# Mutating an antibody Fv against cingulin

The target was cingulin from Streptococcus sanguinis: MLDRKERQKLDDAHDLRLKQFFRAEVILDSRMEEFEQHSHGLMEKVMEAFRAVPDASASPYLYKLEENLHDYRKEYNGMIDDILEQRYHENRSYYQKLDEK

The starting Fv, numbered sequentially along each chain, was: VH: QVHLVQSGSELKKPGASVKVSCKASGYPISKHLIKWVRQAPGQGLEWMGWIFPRFDGPAYAQGFTGRFVFSLDTSVDTAFLEISSLKTEDTGIYYCATNNGDRLKPGRSIFDGMDVWGRGTLVTVSS VL: QSVLTQPPSASGTPGQSVNISCSGSSSNIGYYYVYWYQQLPGTAPKLLIYRNNNRPSGVPDRFSGSKSDTSASLAISGLRSEDEADYYCATSGSGRTTILFGGGTKLTVL

This is the structural model for those sequences.
């Protein structure tokens, strides 16, 4: 059983770590949104550039941009999963410490 | 269990302000990311944004960055939505919602769905 | 209108099956989980399906979700009169902090 001072220190540390994980998740979401907007903007520029060149195809370049966007989303999802795993371990550790006598 | 209890219906004139409350019970509101959803009469659900005490300030969806203010009072476990300079198009039901606590399974985000909803607050704005 | 497109209405008779579609894009349904909400007349929405195809406790197994490519579908088998409601799909935009809702489908049970 934790005394009042020890419990408060434990709660404050737990709250701080949760804030850090939450902030990281929000930052990654913002970066994913920015990359999506940038990628779609580049695709529009590629399509416009090839409109002036009737015998050329934009498809290889659009395919590459789509592939890059796919790869970025995969890395984003991996980083989010890592944050969620770290938060799980933090929560488990915290509740385990609350149960100790 | 978490329960969200919302304040009663409001009837307002254009130009007035309204403050809708959303009181958490079962767990402290300080452990919840509170999401706000609007539904105009006969219309679908519209995402407004969220507020979380473990984050610096609220986040608003596009279209809700002006007259809409989310706030919290953790001393009474209550989230608030304040709408200023009311317009007739603000008429609708305003829901608060959350998901269940910081005991989520691995791989589930606190942004992952809304499994706890308030019953909604009808705000009617008419001349 | 909505980034996620649902048919505005659907109908069926008791005992039959109905599917409600939800069409999106690679930047939402293609990468992120789909959720379904049931809204009975005059009530708050209720979470029906989470993470594409999982049911919360208390949701009958005649409700099922699926996702393929950039589309999702809610299937209701053994249709009952109490299933008459509005149904909304939802997902994230390009991250997890923004929720996109479909326009909703009014299901009528004839």

Every structure and effect on binding below came from computation, not experiment.

## Mutant 1: VH S109→N

The predicted effect of VH S109→N on binding was unfavorable. In CDR-H3, the serine had hydrogen-bonded to target E25 and rested against target L84. With asparagine, the complex could not be modelled reliably, so crowding by the larger amide was only a possibility. The starting design remained the current lead.

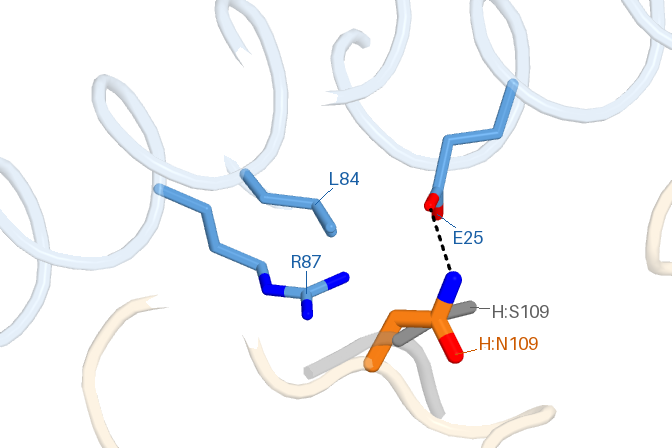
VH S109→N is shown with target E25, L84 and R87, the old side chain in gray, the new in orange and target residues in blue. Each close-up shows one of several predicted models, with close polar atoms joined by dashes; the discussion ignores those that don't recur across predictions.

## Mutant 2: VH I110→Y

Bearing VH I110→Y, the Fv was predicted to bind much more strongly. The CDR-H3 isoleucine had lain against target F22, whereas tyrosine reached both F22 and R87. Its broad ring probably suited both the phenyl group and the flat face of the arginine. VL R96 and VL T97 also gained hydrogen bonds to target N77 and D29, respectively. This mutant became the current lead.

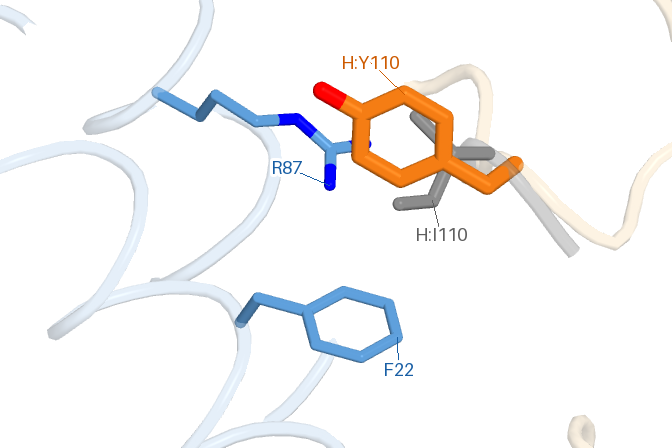
VH I110→Y is shown with target F22 and R87.

## Mutant 3: VH P106→E, VL S94→A

With VH P106→E and VL S94→A, computed affinity trailed that of the current lead. The CDR-H3 proline had sat against target Y88, but glutamate found no lasting partner. In CDR-L3, alanine kept serine's contact with target E33 and added E36. Despite gains elsewhere, VH D102 lost its backbone hydrogen bond to target N91, and VH F111 left target F22. A disturbed CDR-H3 was a plausible cause, though neither mutation was tested alone. Both were dropped.

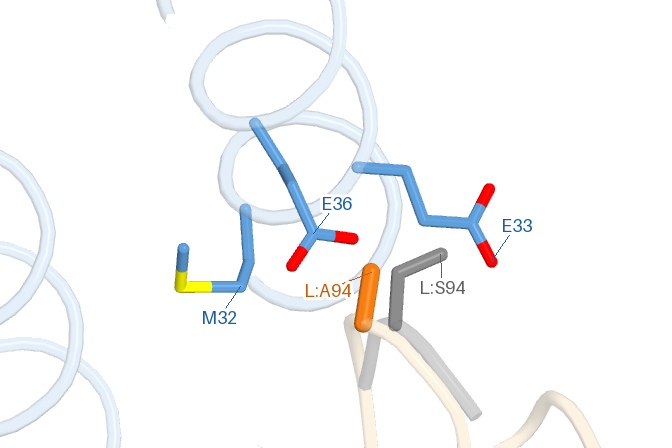
VL S94→A is shown with target M32, E33 and E36.

## Mutant 4: VH F55→L, VL S27→D

For VH F55→L with VL S27→D, the predicted verdict was strongly unfavorable. In CDR-H2, phenylalanine had covered target F22 and V26, while leucine met F22 and R23. In CDR-L1, serine had only grazed target E36 and R73, whereas aspartate formed a salt bridge with R73 and a hydrogen bond to H40. Losing the ring may have outweighed these polar gains, but the two effects could not be separated. Neither mutation was kept.

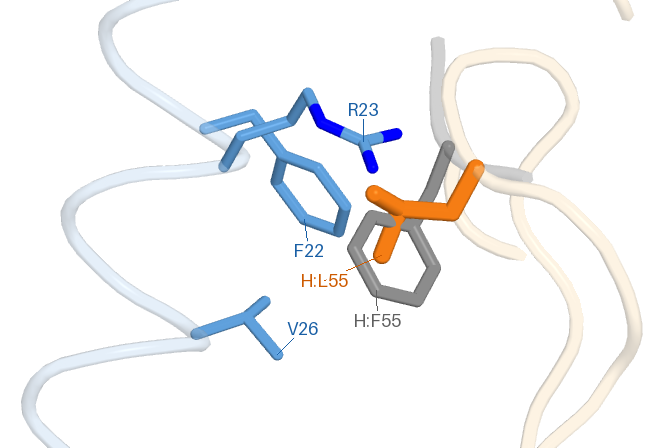
VH F55→L is shown with target F22, R23 and V26.

## Mutant 5: VH R103→Y

VH R103→Y had an unfavorable computed effect on binding. The CDR-H3 arginine had merely brushed target Y95, and tyrosine was similarly distant from R87 and N91. VH L104 gained contact with target N91 and Y95, while VH D102 lost its backbone hydrogen bond to N91. That loss may have mattered, but the contacts gave no clear explanation. The current lead stood.

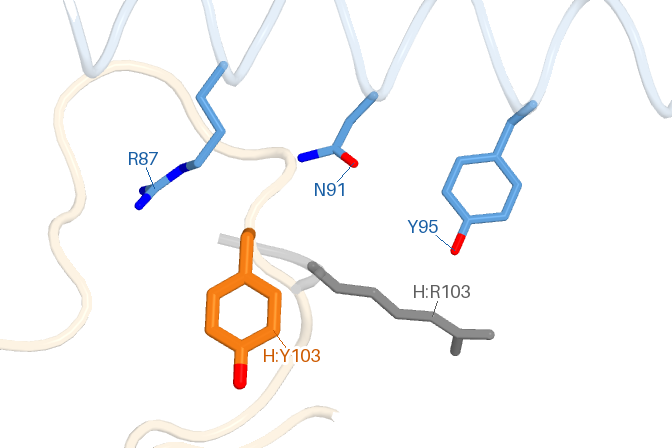
VH R103→Y is shown with target R87, N91 and Y95.

## Mutant 6: VH R108→E

Carrying VH R108→E, the Fv was expected to bind more strongly. The CDR-H3 arginine had made a backbone hydrogen bond to target R87, whereas glutamate only skirted L84 and R87. VH F55 gained a backbone hydrogen bond to target R23. Reversing a positive charge near R87 may have eased repulsion, although no salt bridge appeared. This mutant became the current lead.

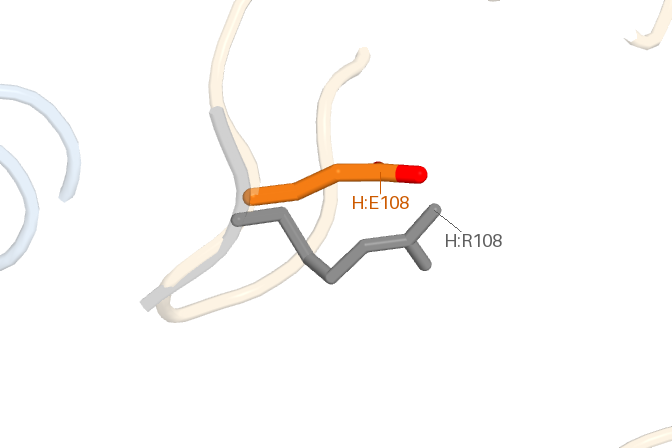
VH R108→E is shown with no target residue near enough to draw.

## Mutant 7: VH R54→N, VH D56→L

The affinity modelled for VH R54→N with VH D56→L fell far below that of the current lead. In CDR-H2, arginine had formed a salt bridge with target D15, while the shorter, neutral asparagine scarcely reached K19. At VH 56, contact moved from target F22 to V26. VH K31 took over the pairing with D15, but VH F55 lost its hold on target L18 and R23. The rearranged loop apparently fitted less well, and both mutations were discarded.

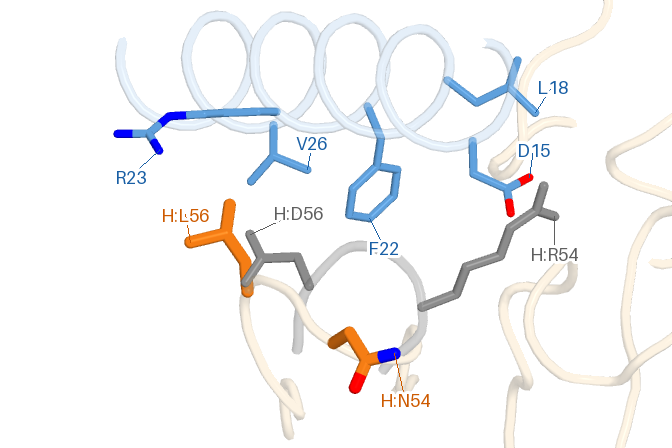
VH R54→N and VH D56→L are shown with target D15, L18, F22, R23 and V26.

## Mutant 8: VH Y110→W, VL T97→R

On VH Y110→W with VL T97→R, the computed verdict was unfavorable. Tryptophan kept contact with target F22 and R87 and added L18, but lacked tyrosine's hydrogen bond to R87. In CDR-L3, threonine had hydrogen-bonded to target D29, while arginine formed salt bridges with D29 and E33. Meanwhile, VH L33 left target F22 and VH W50 left target V26, suggesting that the added bulk displaced neighboring hydrophobic contacts. The pair was not carried forward.

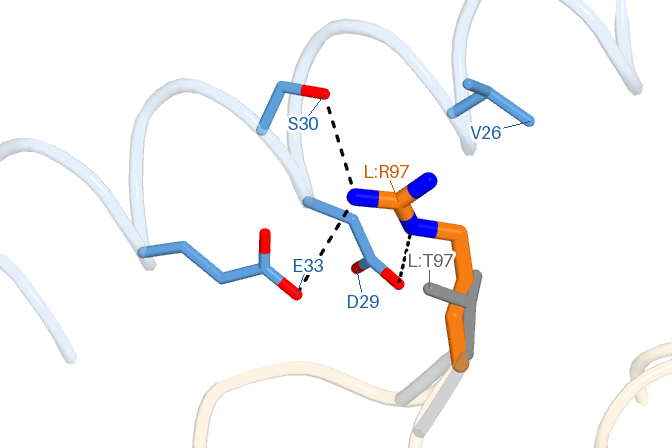
VL T97→R is shown with target V26, D29, S30 and E33.

## Mutant 9: VH L104→F, VH Y110→V, VH F111→I, VL S94→D

Together, VH L104→F, VH Y110→V, VH F111→I and VL S94→D had a strongly unfavorable predicted effect. Previously, VH L104 had contacted target R87, VH Y110 had spanned target F22 and R87, VH F111 had covered target F22, E25 and V26, and VL S94 had met target E33. The mutant yielded no dependable binding geometry. Stripping aromatic rings from around F22 was a likely liability, as was placing aspartate beside E33, but no single cause could be assigned. All were dropped.

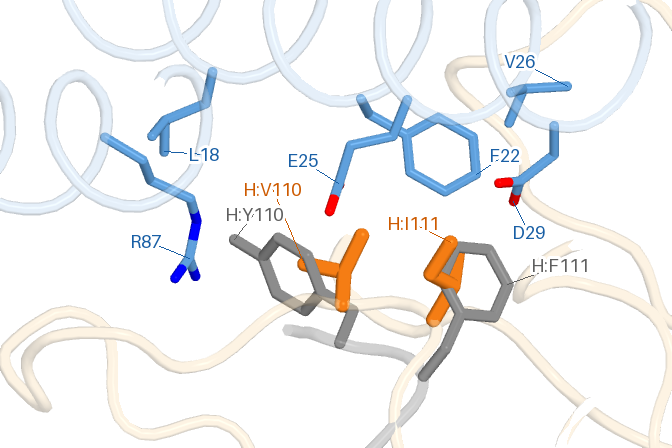
VH Y110→V and VH F111→I are shown with target L18, F22, E25, V26, D29 and R87.

## Mutant 10: VH Y110→I, VL S27→F

With VH Y110→I and VL S27→F, the Fv was modelled as binding much less strongly. Restoring isoleucine kept target F22 but gave up both the packing and the hydrogen bond at R87. In CDR-L1, phenylalanine settled against target E36, H40 and L69, where serine had made little contact. Given mutant 2, the missing tyrosine probably contributed, and the effect of phenylalanine alone remained unknown. The current lead was retained.

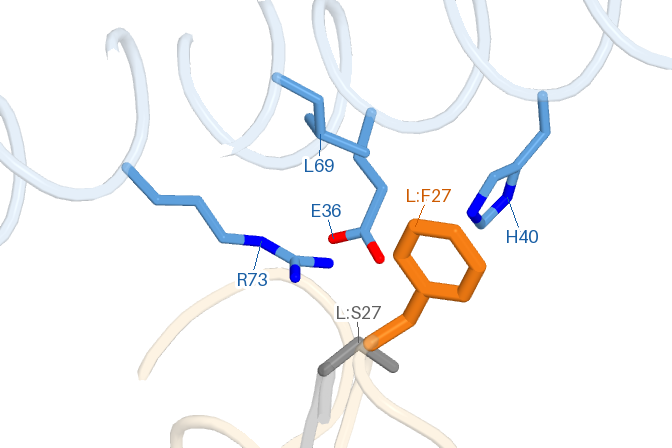
VL S27→F is shown with target E36, H40, L69 and R73.

## Mutant 11: VH F55→H, VL T98→R

The predicted affinity with VH F55→H and VL T98→R exceeded that of the current lead. Phenylalanine had contacted target L18, K19, F22 and R23. Histidine kept a ring against F22 and added V26, while VH R54 took up L18 and K19. In CDR-L3, threonine's hydrogen bond to target E33 gave way to arginine salt bridges with D29 and E33. A positive charge plausibly suited this acidic patch, though the credit could not be divided. Both mutations entered the current lead.

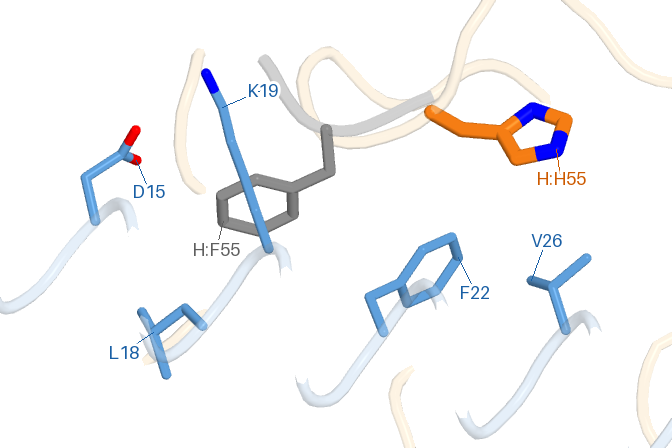
VH F55→H is shown with target D15, L18, K19, F22 and V26.

## Mutant 12: VL Y32→F

For VL Y32→F, the modelled verdict was essentially neutral. The CDR-L1 tyrosine had lightly touched target M32, E36, Y76 and N77, while phenylalanine lay more closely against Y76. The hydroxyl appeared to contribute little. Tyrosine stayed in the current lead.

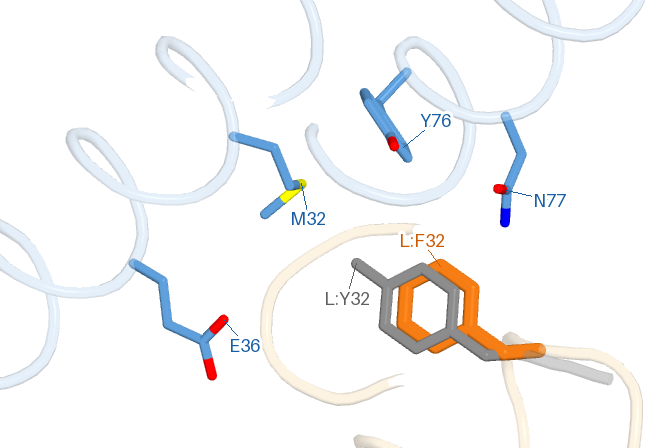
VL Y32→F is shown with target M32, E36, Y76 and N77.

## Mutant 13: VH G107→K

VH G107→K had almost no predicted effect on binding. The CDR-H3 glycine had grazed target L84, and lysine reached D81 without forming a salt bridge. VH E108 gained a backbone hydrogen bond to target R87, while VH F111 lost contact with target E25, changes that may have offset each other. Glycine was kept.

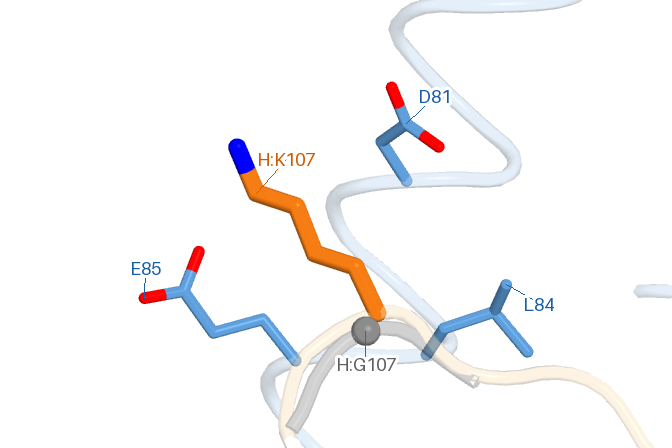
VH G107→K is shown with target D81, L84 and E85.

## Mutant 14: VL R96→W

Bearing VL R96→W, the Fv was predicted to bind less strongly. Like the CDR-L3 arginine, tryptophan made backbone hydrogen bonds to target D29 and Y76 and rested on Y76 and I80. It lacked the hydrogen bond to N77 and the salt bridge with D81, which suggested that this site needed a charged tip as well as bulk. Arginine remained.

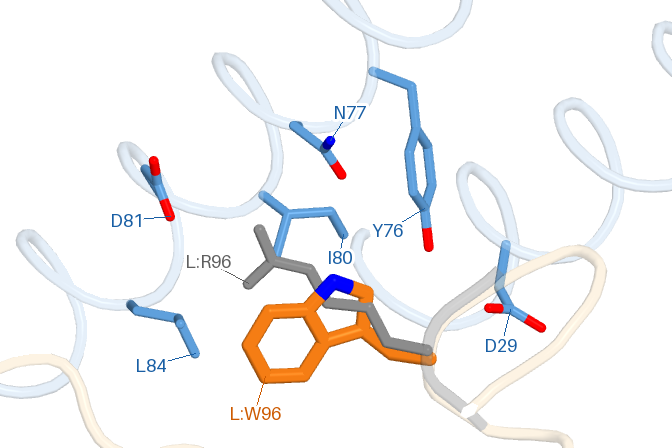
VL R96→W is shown with target D29, Y76, N77, I80, D81 and L84.

## Mutant 15: VH R103→F, VH P106→R, VL Y31→S, VL G93→D

With VH R103→F, VH P106→R, VL Y31→S and VL G93→D, computed affinity surpassed that of the current lead. At VH 106, arginine preserved proline's contact with target Y88 and added a salt bridge with E85. That was the most evident gain, and the nearby acid might also explain why glutamate had found no partner there in mutant 3.

At VH 103, phenylalanine just reached target Y95, where arginine had held no stable contact. Serine at VL 31 gave up tyrosine's contacts with target H70 and R73 but kept the backbone hydrogen bond to N77. At VL 93, glycine had skimmed target E36, and aspartate engaged nothing consistently. No mutation could be credited alone, and all were carried forward.

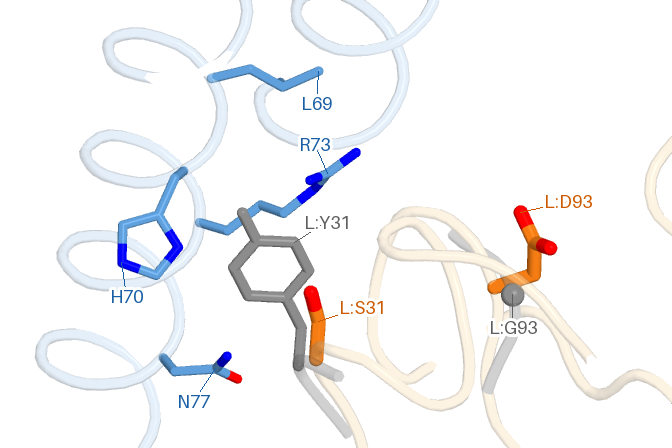
VL Y31→S and VL G93→D are shown with target L69, H70, R73 and N77.

## What the predictions favored

Mutant 15 was the best design overall, with a confidently modelled interface and far stronger predicted binding than the start. It carried VH F55→H, R103→F, P106→R, R108→E and I110→Y, along with VL Y31→S, G93→D and T98→R.

Its sequence was: VH: QVHLVQSGSELKKPGASVKVSCKASGYPISKHLIKWVRQAPGQGLEWMGWIFPRHDGPAYAQGFTGRFVFSLDTSVDTAFLEISSLKTEDTGIYYCATNNGDFLKRGESYFDGMDVWGRGTLVTVSS VL: QSVLTQPPSASGTPGQSVNISCSGSSSNIGSYYVYWYQQLPGTAPKLLIYRNNNRPSGVPDRFSGSKSDTSASLAISGLRSEDEADYYCATSDSGRTRILFGGGTKLTVL

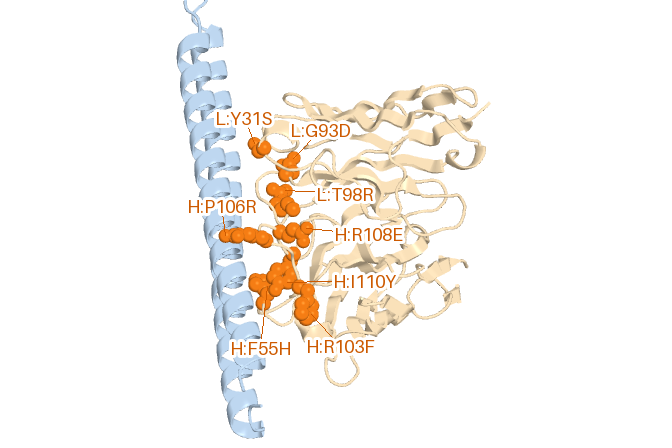
The final complex is shown with the target in pale blue, the binder in pale orange and side chains differing from the start as orange spheres.

The predictions favored a largely aromatic enclosure around target F22, formed by VH L33, W50, F52, H55, Y110 and F111. Tyrosine at VH 110, which also engaged target R87, gave the largest predicted gain from a lone mutation. Near R87, glutamate was preferred to arginine at VH 108, and VH D102 supplied a salt bridge.

The target's acidic residues were best met by arginines: VH R54 at D15, VH R106 at E85, VL R96 at D81 and VL R98 at E33. Only VL R96 was tested alone, so support for the others was less direct. VL T97 held target D29 through hydrogen bonds.

The predictions argued against asparagine at VH 109, tyrosine at VH 103 and tryptophan at VL 96. They also disfavored combinations that put aliphatic side chains in place of the rings around target F22. New contacts were not enough in themselves, since mutants that added salt bridges while loosening the packing around target F22 and V26 could still lose predicted affinity.